Researcher: This site on a WHG domain-containing protein from Micrococcales mixes exposed leucines with arginines, histidines and glutamates. How does a helical minibinder cover the greasy parts while satisfying the polar ones?

The target is MSLAALAERLGVKVPSLYKHVDGLPALHRLVEVRAKSEIADVLARATVGRSRDDALDALAFAYRDWARRHPGRYEATVTAPSADDPSSMEASGRAVGVMFDALAGYGLTGDDAIDATRSFRAAIHGFIALEAVGGFGMPRDVDLTFRRLVAALRLSLGEWSRVSA

The starting binder is MSSALEAALETVLDIIADLAPQVMRYQQKLKNGEEISEEDEAIRILIALFFRLQARRAGGDDDDDDDDEEEFELIAEFARAVRRRLRRR

The two are predicted to dock like this:
Amino acid sequence: MSLAALAERLGVKVPSLYKHVDGLPALHRLVEVRAKSEIADVLARATVGRSRDDALDALAFAYRDWARRHPGRYEATVTAPSADDPSSMEASGRAVGVMFDALAGYGLTGDDAIDATRSFRAAIHGFIALEAVGGFGMPRDVDLTFRRLVAALRLSLGEWSRVSA
Amino acid sequence: MSSALEAALETVLDIIADLAPQVMRYQQKLKNGEEISEEDEAIRILIALFFRLQARRAGGDDDDDDDDEEEFELIAEFARAVRRRLRRR
């Protein structure tokens, strides 16, 4: 059934009314919270029962796969939560917590865990963002490049004290 | 509260989340007074239907009317059709 046929059956004749404009900020917050909660669940499920390299691999590949399947939702997860939005703060904290748990297998806690998590996320996000806009034009298997990026991140996490020095 | 209503709300919000960039562009066009496209019109209707469902939930005015459940299914189908059309872009 076409969009036009569905709209007609629903009685939605282009009513100009947009008192909904006032609700758009609340709608955007609902979308953000939903997206952040979903990625947290995806990452948690991918890493359960895994440690160190296995957990990091599962985390990285689940992150990329989800972002490729849900690019709109992924964009909603990129910004930091507002301090005055408890639901967004909680959802962001869950995703960060999964990453911290994965990094704990490398002995990284406290400030080291924060810096390593930021570094890991930045690398994965950069890859996802470039891939999404067709930024990898050279004739080379992009999946292979991603696997090598993850391997490099594993090496850096295993030697973090040398990076942090 | 009707379980059909909650299912429709969940479906529509899920699809709005998939289309977040298109929703943001639509909002920016409204703010700037720009002309909206046919795709923007689909987004406008989707948002309007979401708020219609929210108003039904907030009113607490649920009953076992089969027409209400049929409407909720049509709204969910509209949302799915919008996603199918716009996700390829």

Modeller: Each substitution probes that balance, and is judged against the best sequence so far, the working design. Every structure, gain, loss and tie here is a computational estimate, not a measurement.

Researcher: Take p.Asp18Trp with p.Phe78Ile. In helix 1, Asp18 forms a salt bridge with target Arg73; in helix 3, Phe78 covers target Leu3, Leu6, Ala7 and Leu10. Does predicted binding improve?

Modeller: No, it declines sharply, and no reliable pose emerges. Losing a charge pair and shrinking a hydrophobic contact could each be responsible.

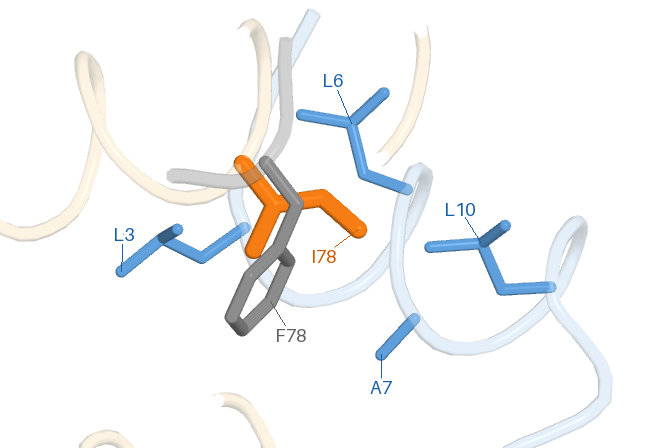
The p.Phe78Ile substitution, laid onto the earlier pose by target Leu3, Leu6, Ala7 and Leu10, with the old side chain gray, the new orange and target residues blue. Throughout, dashed lines are the polar contacts of just the one model drawn; some don't hold up in repeat predictions, and the text doesn't count them.

Researcher: In helix 2, Ala48 grazes target His20 and Leu49 rests on target Leu10. Would p.Ala48Ser with p.Leu49Pro outcompete the working design?

Modeller: No, it is predicted to lose badly, with its placement uncertain. Proline lacks the amide hydrogen a helix needs, making it the likelier culprit, though serine may contribute.

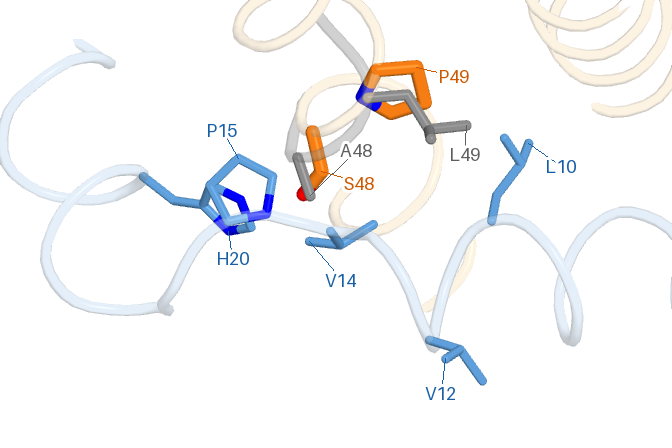
The p.Ala48Ser and p.Leu49Pro substitutions near target Leu10, Val12 and His20.

Researcher: Which way does binding move with p.Asp18Ala and p.Arg85Leu? Asp18 pairs with target Arg73, and Arg85, in helix 3, lies against target Leu3.

Modeller: Steeply downward in the prediction, again without a dependable pose. Both designs lacking Asp18 suffer, suggesting its salt bridge matters, but each carries another substitution.

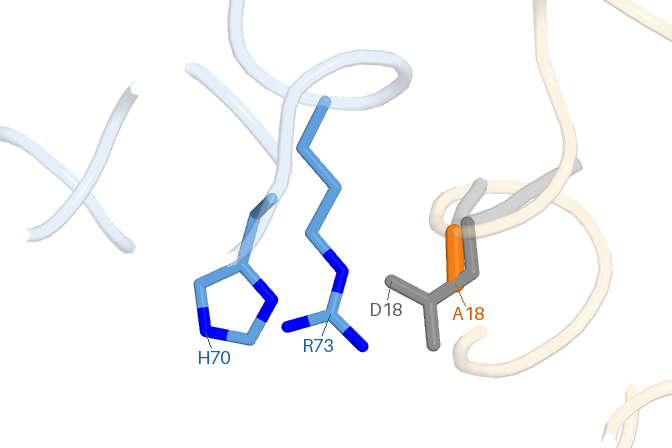
The p.Asp18Ala substitution beside target His70 and Arg73.

Researcher: Verdict on p.Leu13Phe with p.Arg44Gln? Leu13, in helix 1, leans on target Arg34; Arg44, in helix 2, on target Tyr18.

Modeller: Predicted beneficial, so both enter the working design. Phe13 keeps Arg34 and reaches target Leu27, Leu30 and Val31, while binder Phe50 gives up Leu30. Gln44 settles by target Pro15 and His20. The ring plausibly fills a hydrophobic patch better, but the credit cannot be divided.

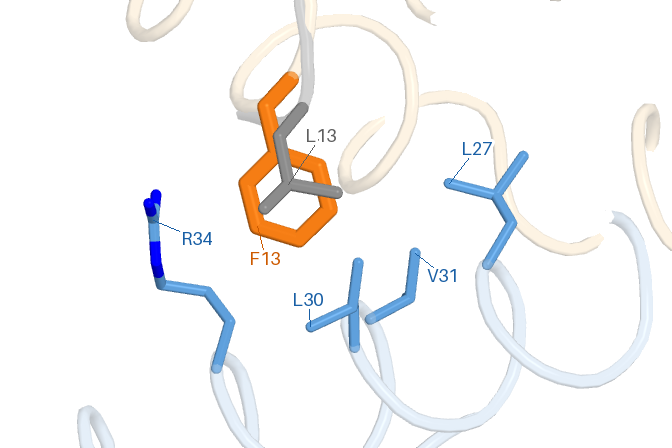
The p.Leu13Phe substitution among target Leu27, Leu30, Val31 and Arg34.

Researcher: I need a binder at least as good as this one. Val23, in helix 1, only brushes target His28. Does p.Val23Asn clear that bar?

Modeller: No, it is predicted to fall far short. Asn23 skims target Leu24, and binder Phe13 shifts from target Leu27 and Leu30 toward Arg73. New polar contacts appear, but asparagine suits helices poorly and may unsettle the hydrophobic fit.

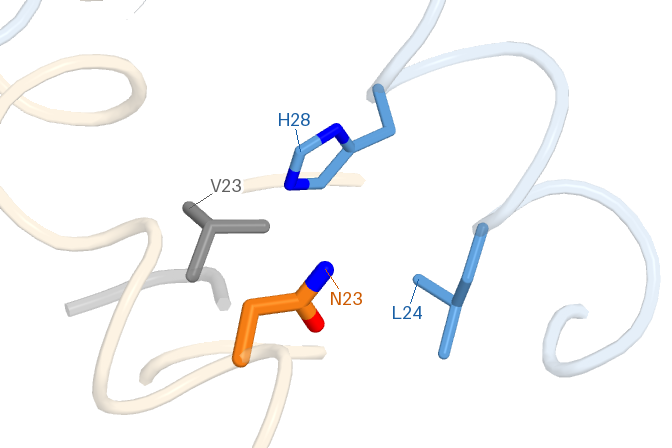
The p.Val23Asn substitution near target Leu24 and His28.

Researcher: In helix 2, Phe50 meets target Leu27, and Phe51 meets target His20 and Gly23. Is binding improved by p.Phe50Leu with p.Phe51His?

Modeller: No, predicted binding drops greatly, and the complex has no trustworthy arrangement. A smaller side chain and a more polar one probably cover this surface less well, though either alone might explain it.

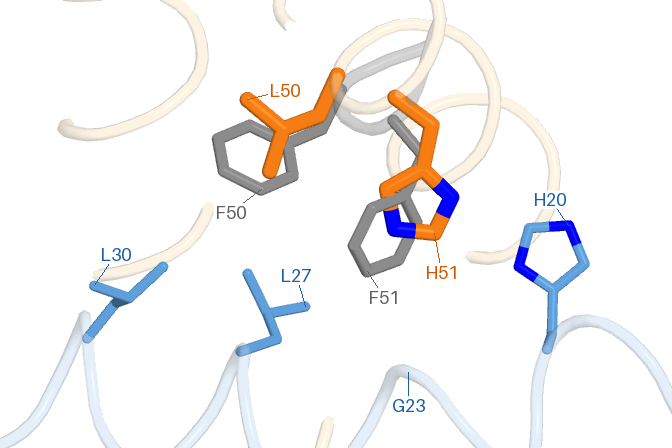
The p.Phe50Leu and p.Phe51His substitutions by target His20, Gly23, Leu27 and Leu30.

Researcher: Asp14, in helix 1, has a salt bridge and a backbone hydrogen bond with target Arg73, but sits near like-charged target Glu38. Arg89, in the tail, has no lasting contact. Would p.Asp14Tyr with p.Arg89Lys outcompete the working design?

Modeller: No, it is expected to lose heavily. Tyr14 hydrogen-bonds to target Arg34 and Glu38 and touches Arg73, while Lys89 stays free. The salt bridge goes, and binder Phe13 loses target Leu27. I infer that the charge outweighs those new bonds, though Tyr14 is not tested alone.

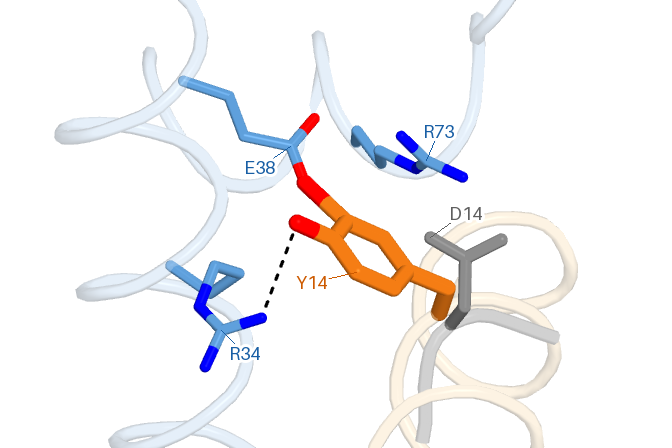
The p.Asp14Tyr substitution among target Arg34, Glu38 and Arg73.

Researcher: Met24, in helix 1, sits against target His28. Where does p.Met24Leu take binding?

Modeller: Nowhere; the prediction stays about flat, and Met24 remains. Leucine makes the same contact, as seems reasonable for a similarly sized nonpolar residue.

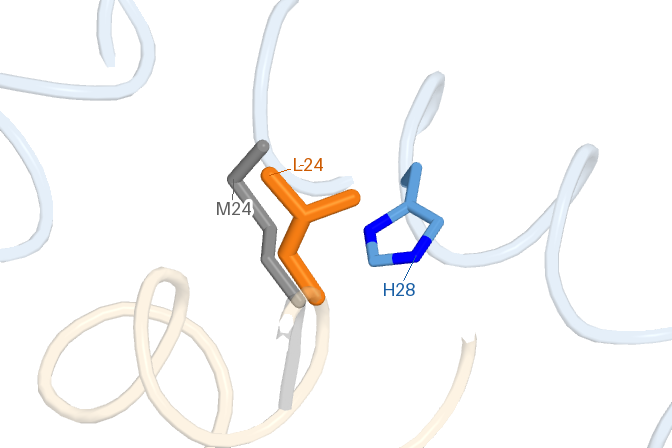
The p.Met24Leu substitution beside target His28.

Researcher: Binder Phe78 now contacts target Leu3 and Leu6. Verdict on p.Phe78His?

Modeller: Predicted neutral, so Phe78 stays. His78 keeps both and adds target Leu10, while binder Tyr26 loses a hydrogen bond to target His20. A more polar ring is apparently tolerated here.

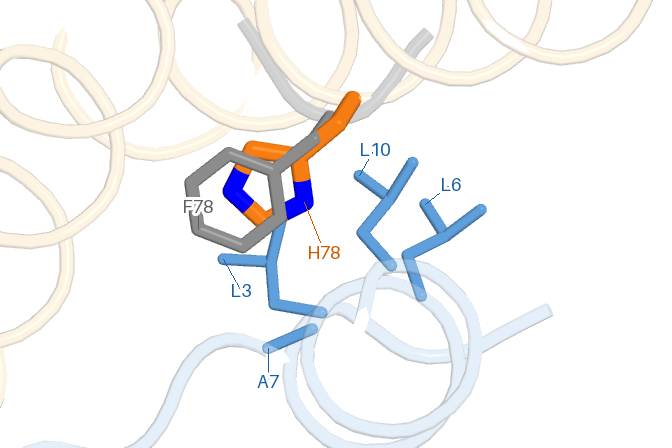
The p.Phe78His substitution by target Leu3, Leu6, Ala7 and Leu10.

Researcher: Back to binder Met24, on target His28. Does p.Met24Phe at least equal the working design?

Modeller: Yes, it is predicted to surpass it, and is carried forward. Phe24 keeps His28 and extends to target Val31 and Ala76, although binder Ile16 loses target Leu27. The broad ring seems to reach nonpolar surface that methionine and leucine miss.

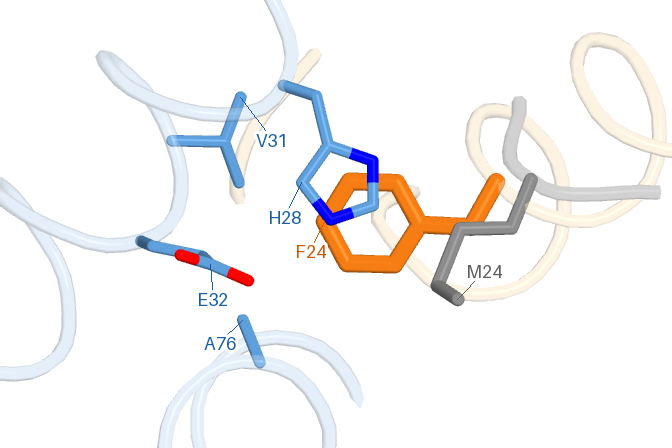
The p.Met24Phe substitution among target His28, Val31, Glu32 and Ala76.

Researcher: Binder Phe13 touches target Leu27, Leu30, Val31 and Arg34, and Gln44 now lies by target Leu17. Does p.Phe13Tyr with p.Gln44Phe improve binding?

Modeller: No, the computed decline is large. Phe44 contacts target Ser16, Leu17 and His20, but Tyr13 loses Leu27. Binder Asp14, Phe24 and Gln27 also lose contacts, with target Arg34, Ala76 and His28 respectively. Either the hydroxyl or the added bulk at 44 could be displacing helix 1.

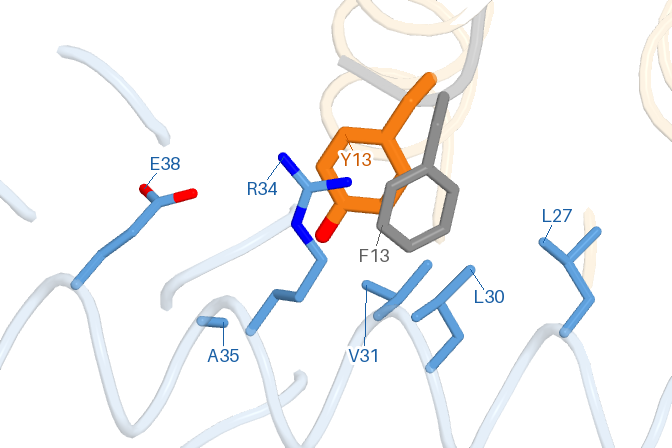
The p.Phe13Tyr substitution near target Leu27, Leu30, Val31 and Arg34.

Researcher: Val12, in helix 1, has no persistent target contact. Would p.Val12Ala beat the working design?

Modeller: No, it is predicted to lose. Ala12 also stays clear of the target, so its contacts offer no explanation. Binder Phe24 loses target Ala76, and Gln27 its hydrogen bond to target His28, hinting at an indirect effect on the helix.

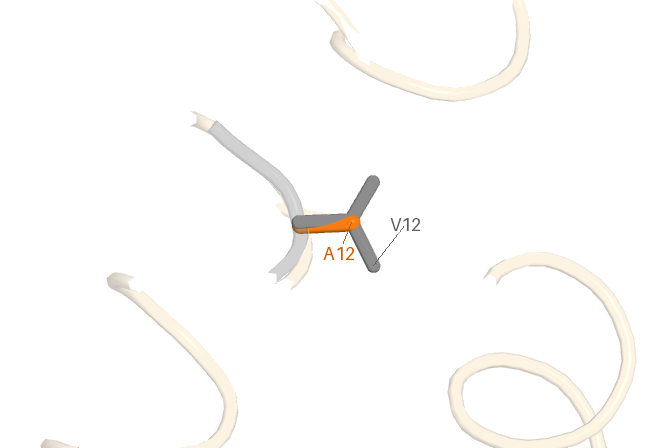
The p.Val12Ala substitution, with no target residue close enough to draw.

Researcher: Binder Gln44 rests against target Leu17. Which direction does binding go with p.Gln44Lys?

Modeller: Neither; it is modelled as roughly level, so Gln44 stays. Lys44 just skims target His20, while binder Phe78 gains target Ala7 and Leu10. The Leu17 contact appears dispensable.

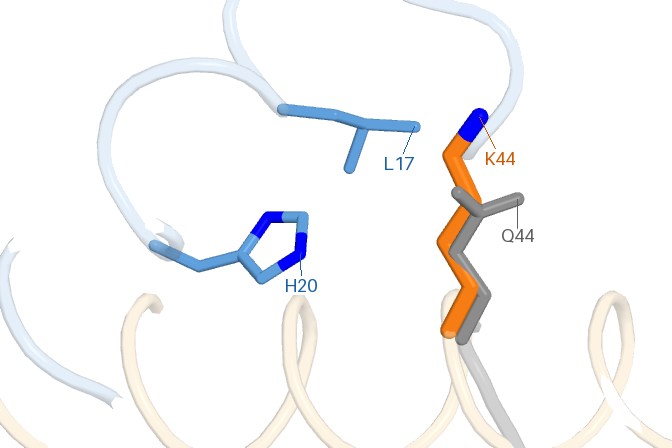
The p.Gln44Lys substitution near target Leu17 and His20.

Researcher: Binder Phe24 spans target His28, Val31 and Ala76. Verdict on p.Phe24His?

Modeller: Strongly detrimental in the prediction. His24 keeps only a faint touch on His28. Unlike position 78, this spot seems to need a nonpolar side chain, which a small, polar ring cannot supply.

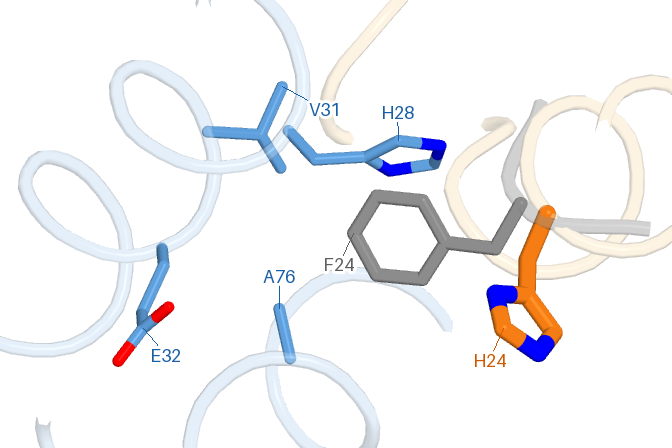
The p.Phe24His substitution by target His28, Val31, Glu32 and Ala76.

Researcher: Gln27, in helix 1, lies on target Leu24 and hydrogen-bonds to target His28. Does p.Gln27Glu meet the standard of the working design?

Modeller: Yes, it is predicted to exceed it, and is kept. Glu27 preserves both interactions and also nestles against His28. A carboxylate may accept histidine's hydrogen bond better than an amide does, with almost no change in shape.

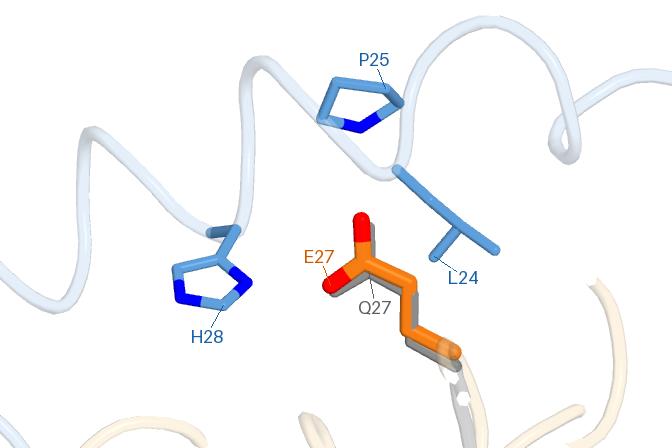
The p.Gln27Glu substitution beside target Leu24, Pro25 and His28.

Researcher: With binder Phe24 still on target His28, Val31 and Ala76, does p.Phe24Tyr improve binding?

Modeller: No, predicted binding declines. Tyr24 retains only His28, and binder Tyr26 loses target Leu24. The hydroxyl probably fits poorly against Val31 and Ala76, so being aromatic is not enough.

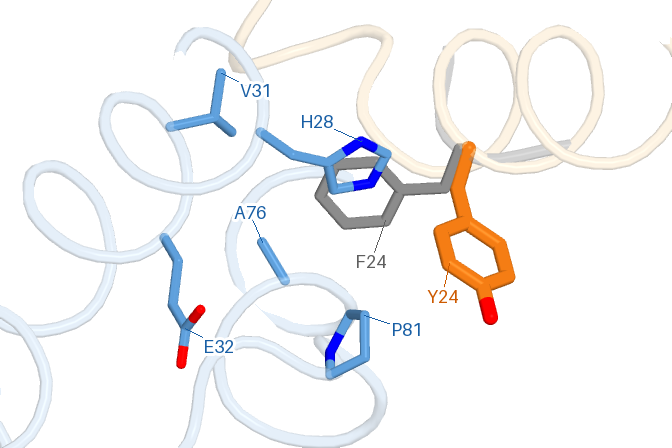
The p.Phe24Tyr substitution near target His28, Val31, Glu32 and Ala76.

Researcher: Which design is best overall?

Modeller: The one carrying p.Leu13Phe, p.Met24Phe, p.Gln27Glu and p.Arg44Gln. It is predicted to bind far better than the start, with a confidently modelled interface.

Its sequence is MSSALEAALETVFDIIADLAPQVFRYEQKLKNGEEISEEDEAIQILIALFFRLQARRAGGDDDDDDDDEEEFELIAEFARAVRRRLRRR

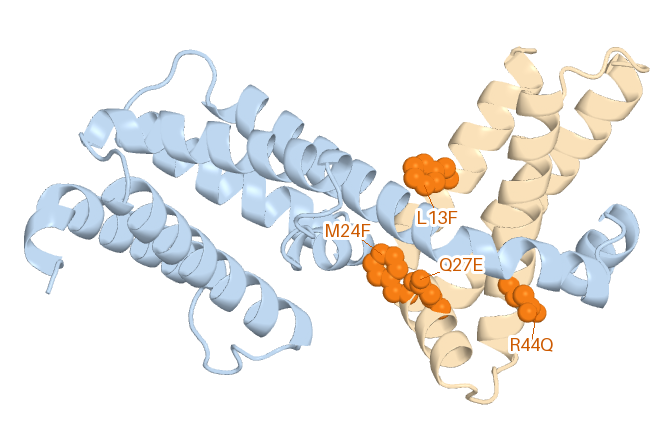
The final complex, with the target pale blue, the binder pale orange and the substituted side chains as orange spheres.

Researcher: What does this target want from a binder?

Modeller: The predictions favor a helix 1 combining nonpolar rings with acids. Phe24 covers target His28, Val31 and Ala76, and Glu27 bonds to His28; single substitutions support both. Paired substitutions point less firmly to Phe13 on target Leu27, Leu30 and Val31, and to Asp14 and Asp18 facing target Arg73, with Asp14 also reaching Arg34.

In helix 2, they favor keeping hydrophobic Leu49, Phe50 and Phe51 against target Leu10, Leu27 and His20. Helix 3 covers the target's N-terminal leucines, where position 78 accepts phenylalanine or histidine. Position 44 takes glutamine or lysine.

They disfavor polar rings at 24 and, more tentatively, tyrosine at 13, proline within helix 2 and removal of the acids facing Arg73. They also favor leaving Val12 and Val23 in place, although these make little or no contact with the target.